Designing a minibinder against a Parachlamydiales DUF302 protein

A lone tyrosine stands out among the lysines, aliphatic side chains and amides of a largely helical site on our target, a DUF302 domain-containing protein from Parachlamydiales. Every structure and shift in binding described here is a computational prediction, not an observation.

Target sequence: MNDSLIVYESPYSVLETTDRIKEVLKKKSIKLFTLIDHSVEAKDNGLDLNEEKLLIFGDPKVGTYLMQENPEIGLELPLKILIWGENGKTRIAHQNLNALKNRYNIVTHAKILENMSLGLPQLITHSLK

Starting binder, 63 residues: NMTKEEYEAEYNSLSAQIEAAEKKQPEELGLDPDVFPIAMSDELLKLMDKQGKLTVRYKKQQQ

The two are predicted to dock like this:
Amino acid sequence: MNDSLIVYESPYSVLETTDRIKEVLKKKSIKLFTLIDHSVEAKDNGLDLNEEKLLIFGDPKVGTYLMQENPEIGLELPLKILIWGENGKTRIAHQNLNALKNRYNIVTHAKILENMSLGLPQLITHSLK
Amino acid sequence: NMTKEEYEAEYNSLSAQIEAAEKKQPEELGLDPDVFPIAMSDELLKLMDKQGKLTVRYKKQQQ
């Protein structure tokens, strides 16, 4: 497995952390495609899971440039942030987007991936202020 | 076919335009100046596309 996961700790609950990130996405006009609530899905099937939520978001125009260059990168898009509870702590994770350049041979649009890679950590740290 | 000098001039011109577009994005998109936008402006995306295509075209010319 590629160790391309970047992890943060939040001082807030999973629910509050999720709401803070959603508010930043909304204020910055970044499209939230969907939220998948893994713990609710588990409960609906009679299973137990600590709180875990997945935010799927991004800009279709940005993704289109990348997929025009290599359609296989569409497997990695849109962007995702995972938020979960672990031993009384709240964790946040996303993938390292710079790693995708070599994996998918992105050359023409490498700067787009580099820009996304810088922006995603900043979005998360801003949401926790 | 373009010379190395012509390529570098156009590349550097595009780089300056990209830097200018990046500085405008936080204000245009209502973002904190210290936050790079994940949803880039149309201008920035078009400039990055143009510069990437320029580099690929020049490298193919060298082969």
């Amino acid at each position: 497995m590629n160790d391309s996961l970047i992890v943060y700790e939040s001082p807030y609950s999973v629910l509050e952390t999720t709401d803070r990130i959603k508010e930043v996405l909304k204020k910055k006009s970044i499209k939230l495609f969907t939220l998948i609530d893994h713990s609710v899905e588990a409960k609906d099937n009679g299973l137990d899971l600590n709180e875990e939520k997945l935010l799927i978001f991004g800009d279709p125009k940005v993704g289109t440039y990348l997929m025009q260059e290599n359609p296989e990168i569409g497997l990695e898009l849109p962007l995702k942030i995972l938020i979960w509870g672990e031993n009384g702590k709240t964790r946040i994770a996303h993938q390292n987007l710079n790693a995708l350049k070599n994996r998918y041979n992105i050359v023409t649009h490498a700067k787009i991936l580099e820009n996304m890679s810088l922006g995603l950590p900043q979005l998360i740290t801003h949401s926790l202020k | 076919n373009m010379t190395k000098e012509e390529y570098e001039a156009e590349y550097n011109s595009l780089s300056a335009q990209i830097e200018a577009a990046e500085k405008k994005q936080p204000e245009e998109l209502g973002l904190d100046p210290d936050v790079f936008p994940i949803a880039m402006s149309d201008e920035l995306l078009k400039l990055m596309d143009k510069q990437g295509k320029l580099t690929v075209r020049y490298k193919k010319q060298q082969q």

The binder meets the target mainly through its second helix and the loop before it. Each step alters the best design so far, the incumbent, and is judged against it. Changes are always in the binder.

Step 1 is L31->V/A39->E, in the loop, where the leucine rests on target K28 and the alanine on target I30. Predicted binding is about the same, and the incumbent stays. The valine has no steady partner, and the glutamate only grazes target K28, S29, I30 and D59, so neither original contact seems indispensable.

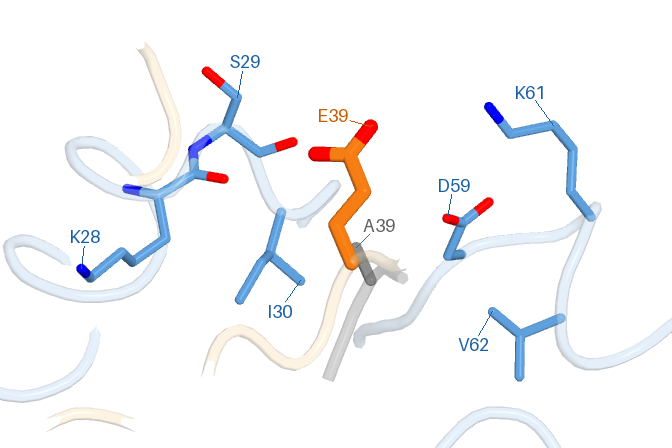
A39->E near target I30 and D59, with the old side chain gray, the new one orange and target residues blue. Each close-up shows one of several predicted models, with close polar atoms joined by dashes; the text goes by what most predictions agree on, which may be fewer bonds.

Step 2, M48->Q/D49->Q, alters the second helix. The methionine lies against target K111, I112 and N115, while the aspartate touches target Y65 and hydrogen-bonds to H109. The variant is a far poorer predicted binder. It cannot be placed reliably on the target, so its contacts cannot tell us which glutamine is responsible.

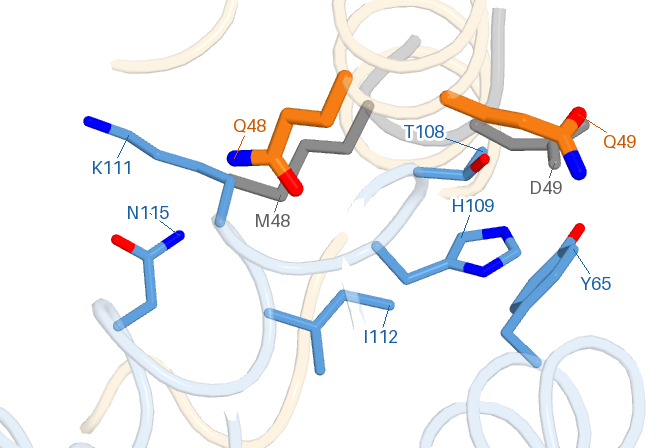
M48->Q/D49->Q with target Y65, H109, K111 and I112.

Step 3 is D34->L/L45->F. The loop aspartate skims target Q122, and the helical leucine sits among target K61, V62, Y65 and I112. This pair comes out far behind in the prediction, with no dependable binding arrangement. A phenyl ring may crowd the leucine's niche, though the loop change could also contribute.

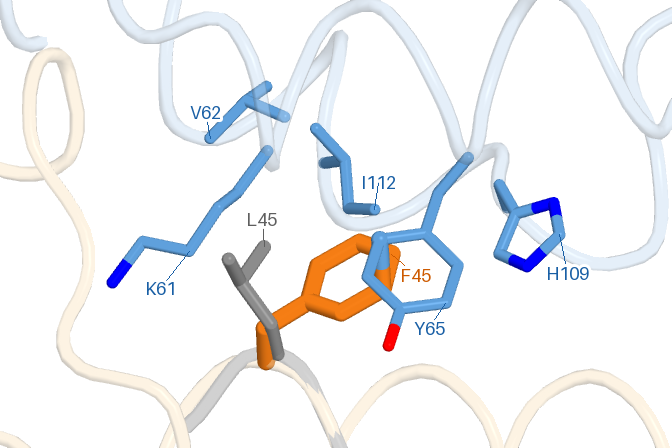
L45->F among target K61, V62, Y65 and I112.

In step 4, V35->D/M48->D replaces a loop valine that brushes target Q122, L123 and H126, and the methionine lying on target K111, I112 and N115. The pair is computed to be neutral and is not kept. Binder D35 forms a salt bridge with target K28, binder D48 makes only glancing contacts, and binder M40 gains a backbone hydrogen bond to target D59. Either the methionine at 48 is dispensable or the new bonds offset its loss.

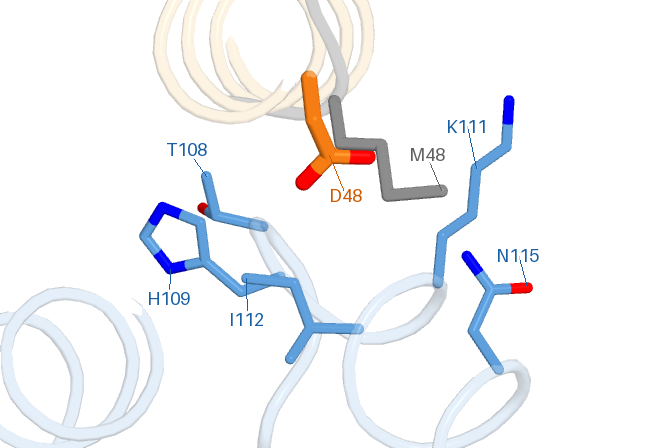
M48->D beside target K111, I112 and N115.

Step 5, D32->E/V35->A, lengthens a loop aspartate resting on target H126 and trims that same valine. The result is expected to be a stronger binder and becomes the incumbent. Both new residues merely brush target K28, while binder M40 again gains its backbone bond to target D59. The loop may sit better, although that bond brings no net gain in step 4.

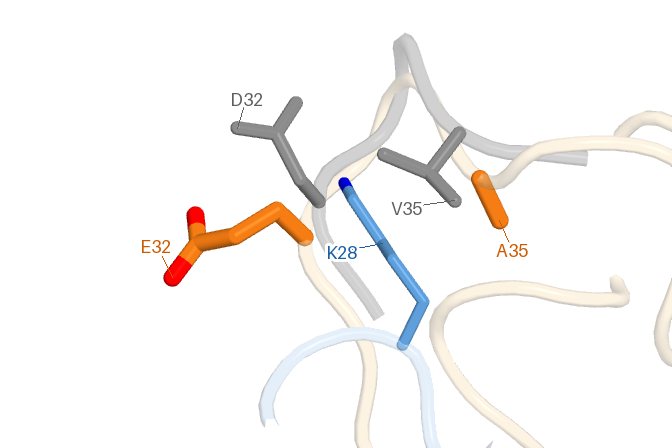
D32->E/V35->A near target K28, with the old binder laid onto the new pose.

Step 6 is D42->G/V56->Q, in the second helix. The aspartate forms a salt bridge with target K61, and the valine touches target T108. The prediction is level, leaving the incumbent in place. Glycine gives up the bridge, while glutamine reaches target V107 as well as T108, suggesting that the charge pair is not essential.

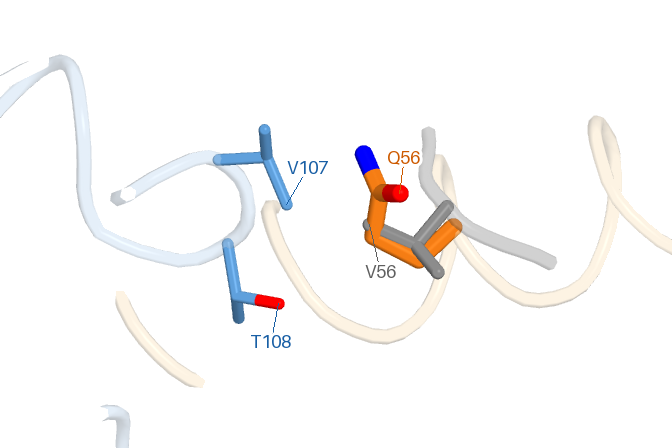
V56->Q beside target V107 and T108.

Step 7, D49->N, removes the charge from the residue facing target Y65 and H109. By the model, this design is less likely to bind. Asparagine still touches the tyrosine and hydrogen-bonds to the histidine. With the shape so similar, the likely loss is the negative charge, which may suit the histidine and nearby target lysines.

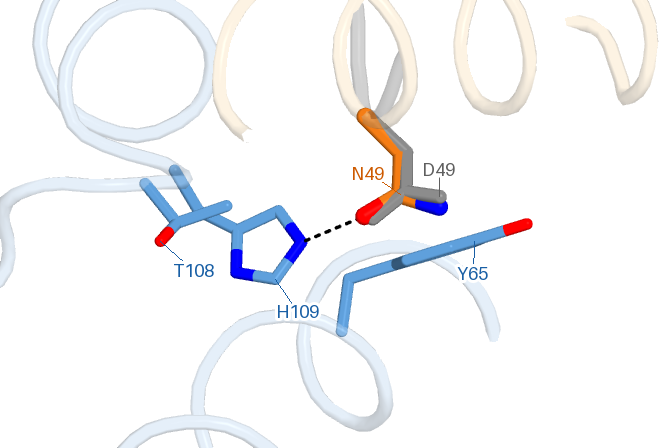
D49->N with target Y65, T108 and H109.

Step 8, P26->K, replaces a first-helix proline with no lasting target contact. It comes out ahead in the prediction and is carried forward. The lysine has no steady partner either, but binder L29 now meets target S29, binder F36 meets target N115, and binder D34 gains a backbone hydrogen bond to target Q122. Removing proline's backbone constraint may let the neighboring segment settle against the target.

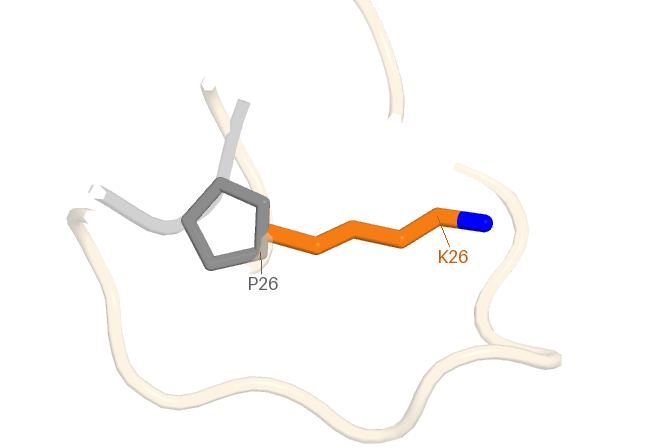
P26->K, with no target residue close enough to draw.

Step 9 is K53->H/V56->F. Both second-helix residues face target T108, the lysine loosely and the valine closely. The pair is computed to be strongly unfavorable. Histidine now lies against the threonine, while phenylalanine hardly reaches it. The ring may fit poorly where a compact valine sits, but neither change is tested alone.

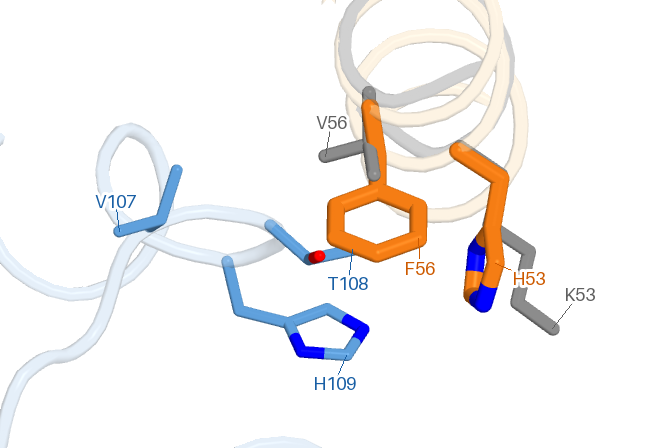
K53->H/V56->F near target V107, T108 and H109.

Step 10, L29->N/L45->I, replaces a first-helix leucine on target S29 and the leucine against target K61, V62 and Y65. A much weaker binder is expected. Asparagine loses the serine, isoleucine loses the lysine, and the loop's backbone bonds from binder D34 to target Q122 and binder M40 to target D59 disappear. Isoleucine branches nearer the backbone than leucine, so shape may matter here as well as hydrophobicity.

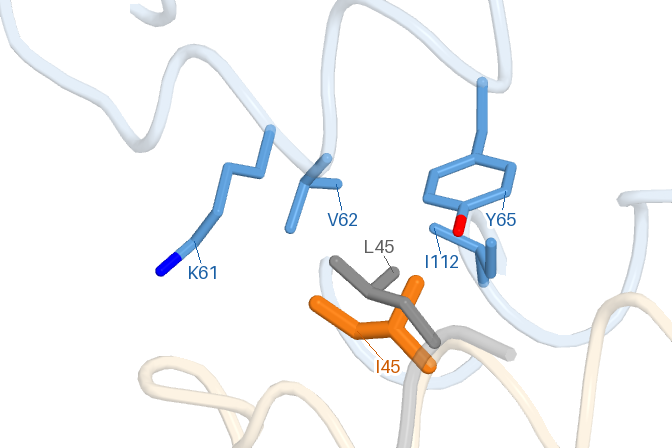
L45->I among target K61, V62, Y65 and I112.

Step 11 is I38->K/A39->V, in the loop. The isoleucine nestles against target I30, G119 and L120, and the alanine against target I30 and D59. The model finds this variant far less likely to bind and gives it no trustworthy placement. Burying a charge in a nonpolar patch is a plausible cause, though the valine may share the blame.

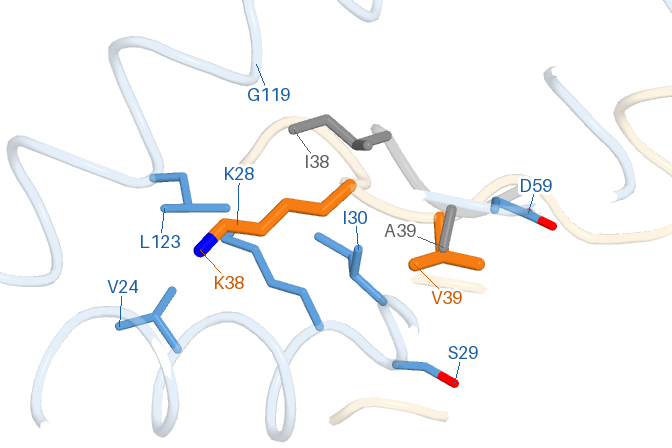
I38->K/A39->V laid onto the earlier design's pose, near target I30, D59 and G119.

Step 12, L29->Q, changes only the leucine on target S29. Predicted binding holds steady, and the incumbent remains. Glutamine skims target K27, K28 and S29, and binder E22 gains a hydrogen bond to target N115. Tolerance of this amide points toward the isoleucine as the trouble in step 10, without proving it.

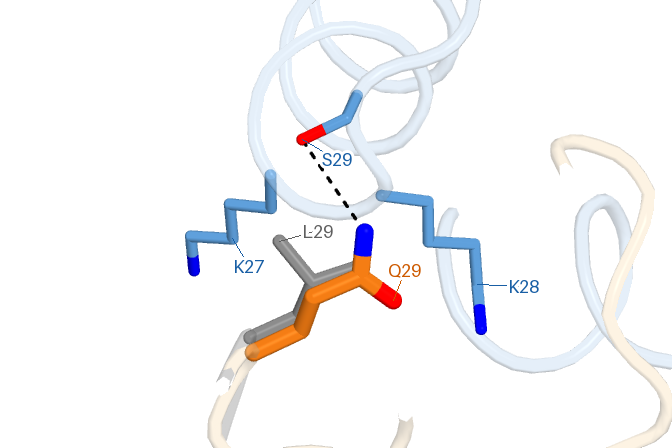
L29->Q beside target K27, K28 and S29.

Step 13, E22->M, swaps a first-helix glutamate in faint contact with target N115. This is a better predicted binder, and it takes over as incumbent. Methionine's contact is just as faint, but binder P37 gains a backbone hydrogen bond to that asparagine. The benefit may therefore be indirect, arising from how the loop sits.

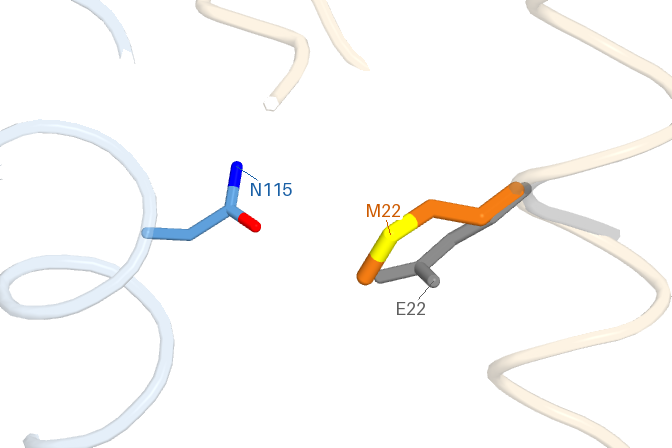
E22->M near target N115.

Step 14, P37->Y/A39->F, puts rings in place of the proline bonded to target N115 and the alanine on target I30 and D59. It falls far behind in the prediction. Tyrosine keeps the backbone bond, but phenylalanine makes only passing contacts, and binder M40 loses its backbone bonds to target D59 and K61. The rigid bulk at 39 may pry this stretch away.

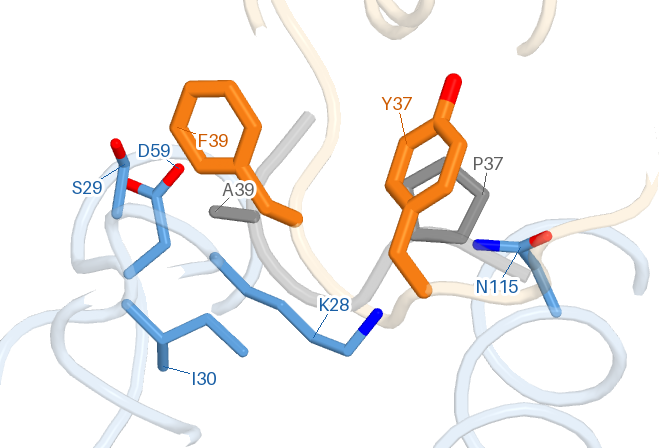
P37->Y/A39->F with target I30, D59 and N115.

Step 15, L45->P, changes just the leucine among target K61, V62, Y65 and I112. The computed effect is very unfavorable. Proline retains only the tyrosine contact, and binder D42 loses its salt bridge to target K61. Proline probably both underfills the niche and disturbs the helix, since it lacks a backbone amide hydrogen.

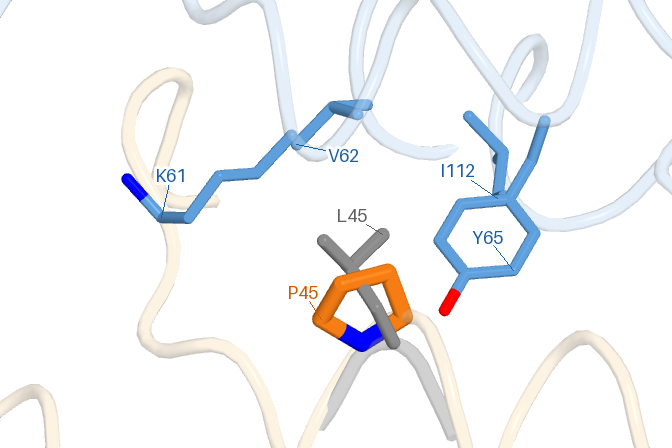
L45->P with target K61, V62, Y65 and I112.

Step 16, A35->F, enlarges a loop alanine that grazes target K28 and Q122. The prediction is roughly a tie, so alanine stays. The ring lies against the lysine, but binder P37 and M40 lose their interactions with target N115, perhaps cancelling any gain.

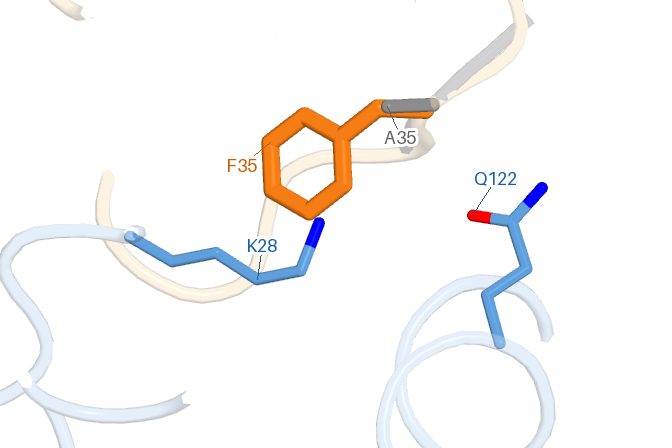
A35->F near target K28 and Q122.

Step 17 is A39->P, at the alanine touching target I30 and D59. The variant is expected to be a far weaker binder. The binder shifts on the target, proline keeps only the aspartate contact, and hydrogen bonds from binder M40 to target D59 and binder Y11 to target K111 are lost. Since glutamate is tolerated in step 1, backbone restriction is a likelier cause than size alone.

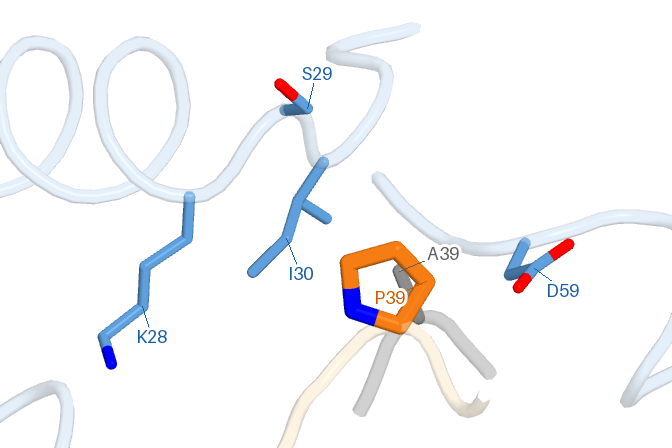
A39->P beside target K28, S29, I30 and D59.

Step 18 is Y11->F/M40->L. The first-helix tyrosine hydrogen-bonds to target K111, while the loop methionine touches target V62 and N115 and makes backbone bonds to D59 and K61. Together the changes give a poorer predicted binder. Phenylalanine, lacking the hydroxyl, loses the lysine, and leucine keeps all but the asparagine contact. Either loss could explain the decline.

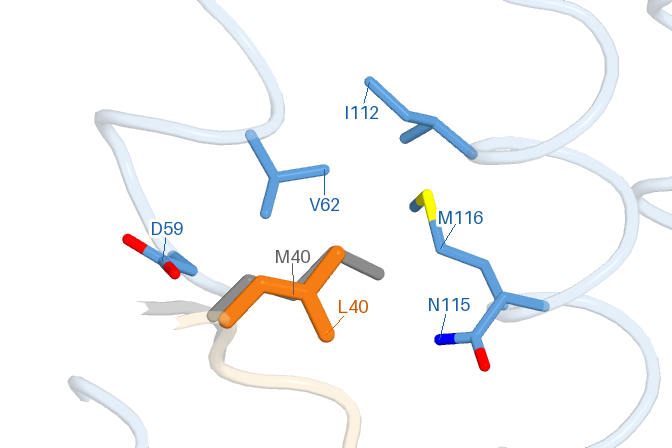
M40->L among target D59, V62, I112 and N115.

Step 19, D34->Y/K53->G, replaces the aspartate with a backbone bond to target Q122 and the lysine skimming target T108. Binding is much less likely, by the model. Both contacts survive, yet binder Y11 loses target K111, and binder P37 and M40 lose target N115. The local contacts do not explain this, though glycine may loosen the helix.

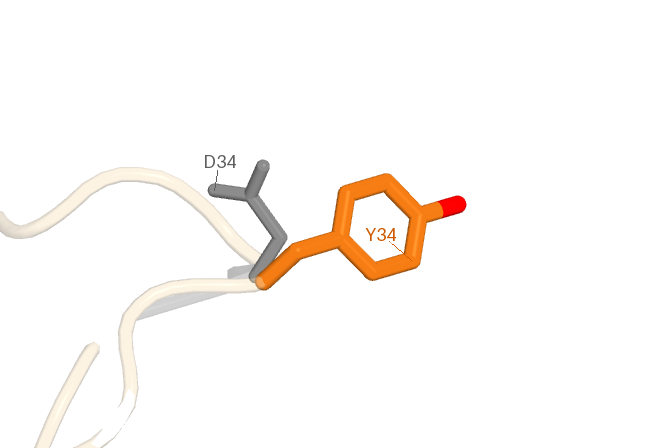
D34->Y, with no target residue near enough to show.

The best design overall is that of step 13, carrying E22->M/P26->K/D32->E/V35->A. It is a far better predicted binder than the start, with a confidently modelled interface.

Final sequence: NMTKEEYEAEYNSLSAQIEAAMKKQKEELGLEPDAFPIAMSDELLKLMDKQGKLTVRYKKQQQ

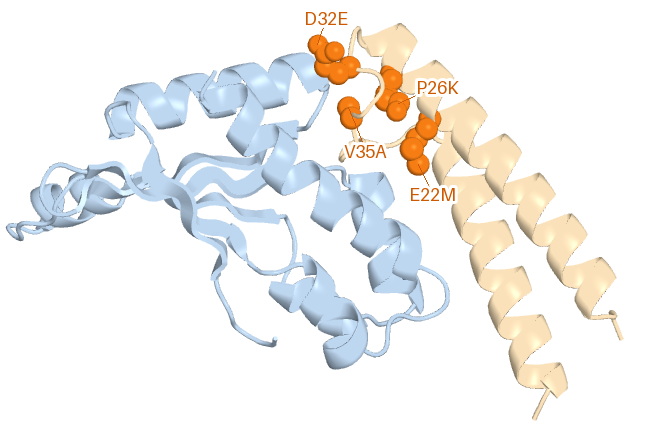
The final complex, with the target pale blue, the binder pale orange and side chains that differ from the start as orange spheres.

The predictions favor a binder whose loop lies close enough for backbone hydrogen bonds, from positions 34 and 36 to target Q122, from 37 to target N115, and from 40 to target D59 and K61. The favored loop has a hydrophobic residue at 38 against target I30, G119 and L120, alanine at 39, and methionine at 40 on target V62. In the helices, the model prefers leucine at 45 against target V62, Y65 and I112, and a negative charge at 49 beside target H109. Tyrosine at 11, bonded to target K111, may also help.

Avoid proline at 39 or 45 and a neutral amide at 49. Paired changes also caution, less surely, against lysine at 38, rings at 39, 45 or 56, isoleucine at 45 and glycine at 53. The predicted gains all come from new side chains that scarcely touch the target, so preserve the central contacts and vary the surrounding residues that may position the loop.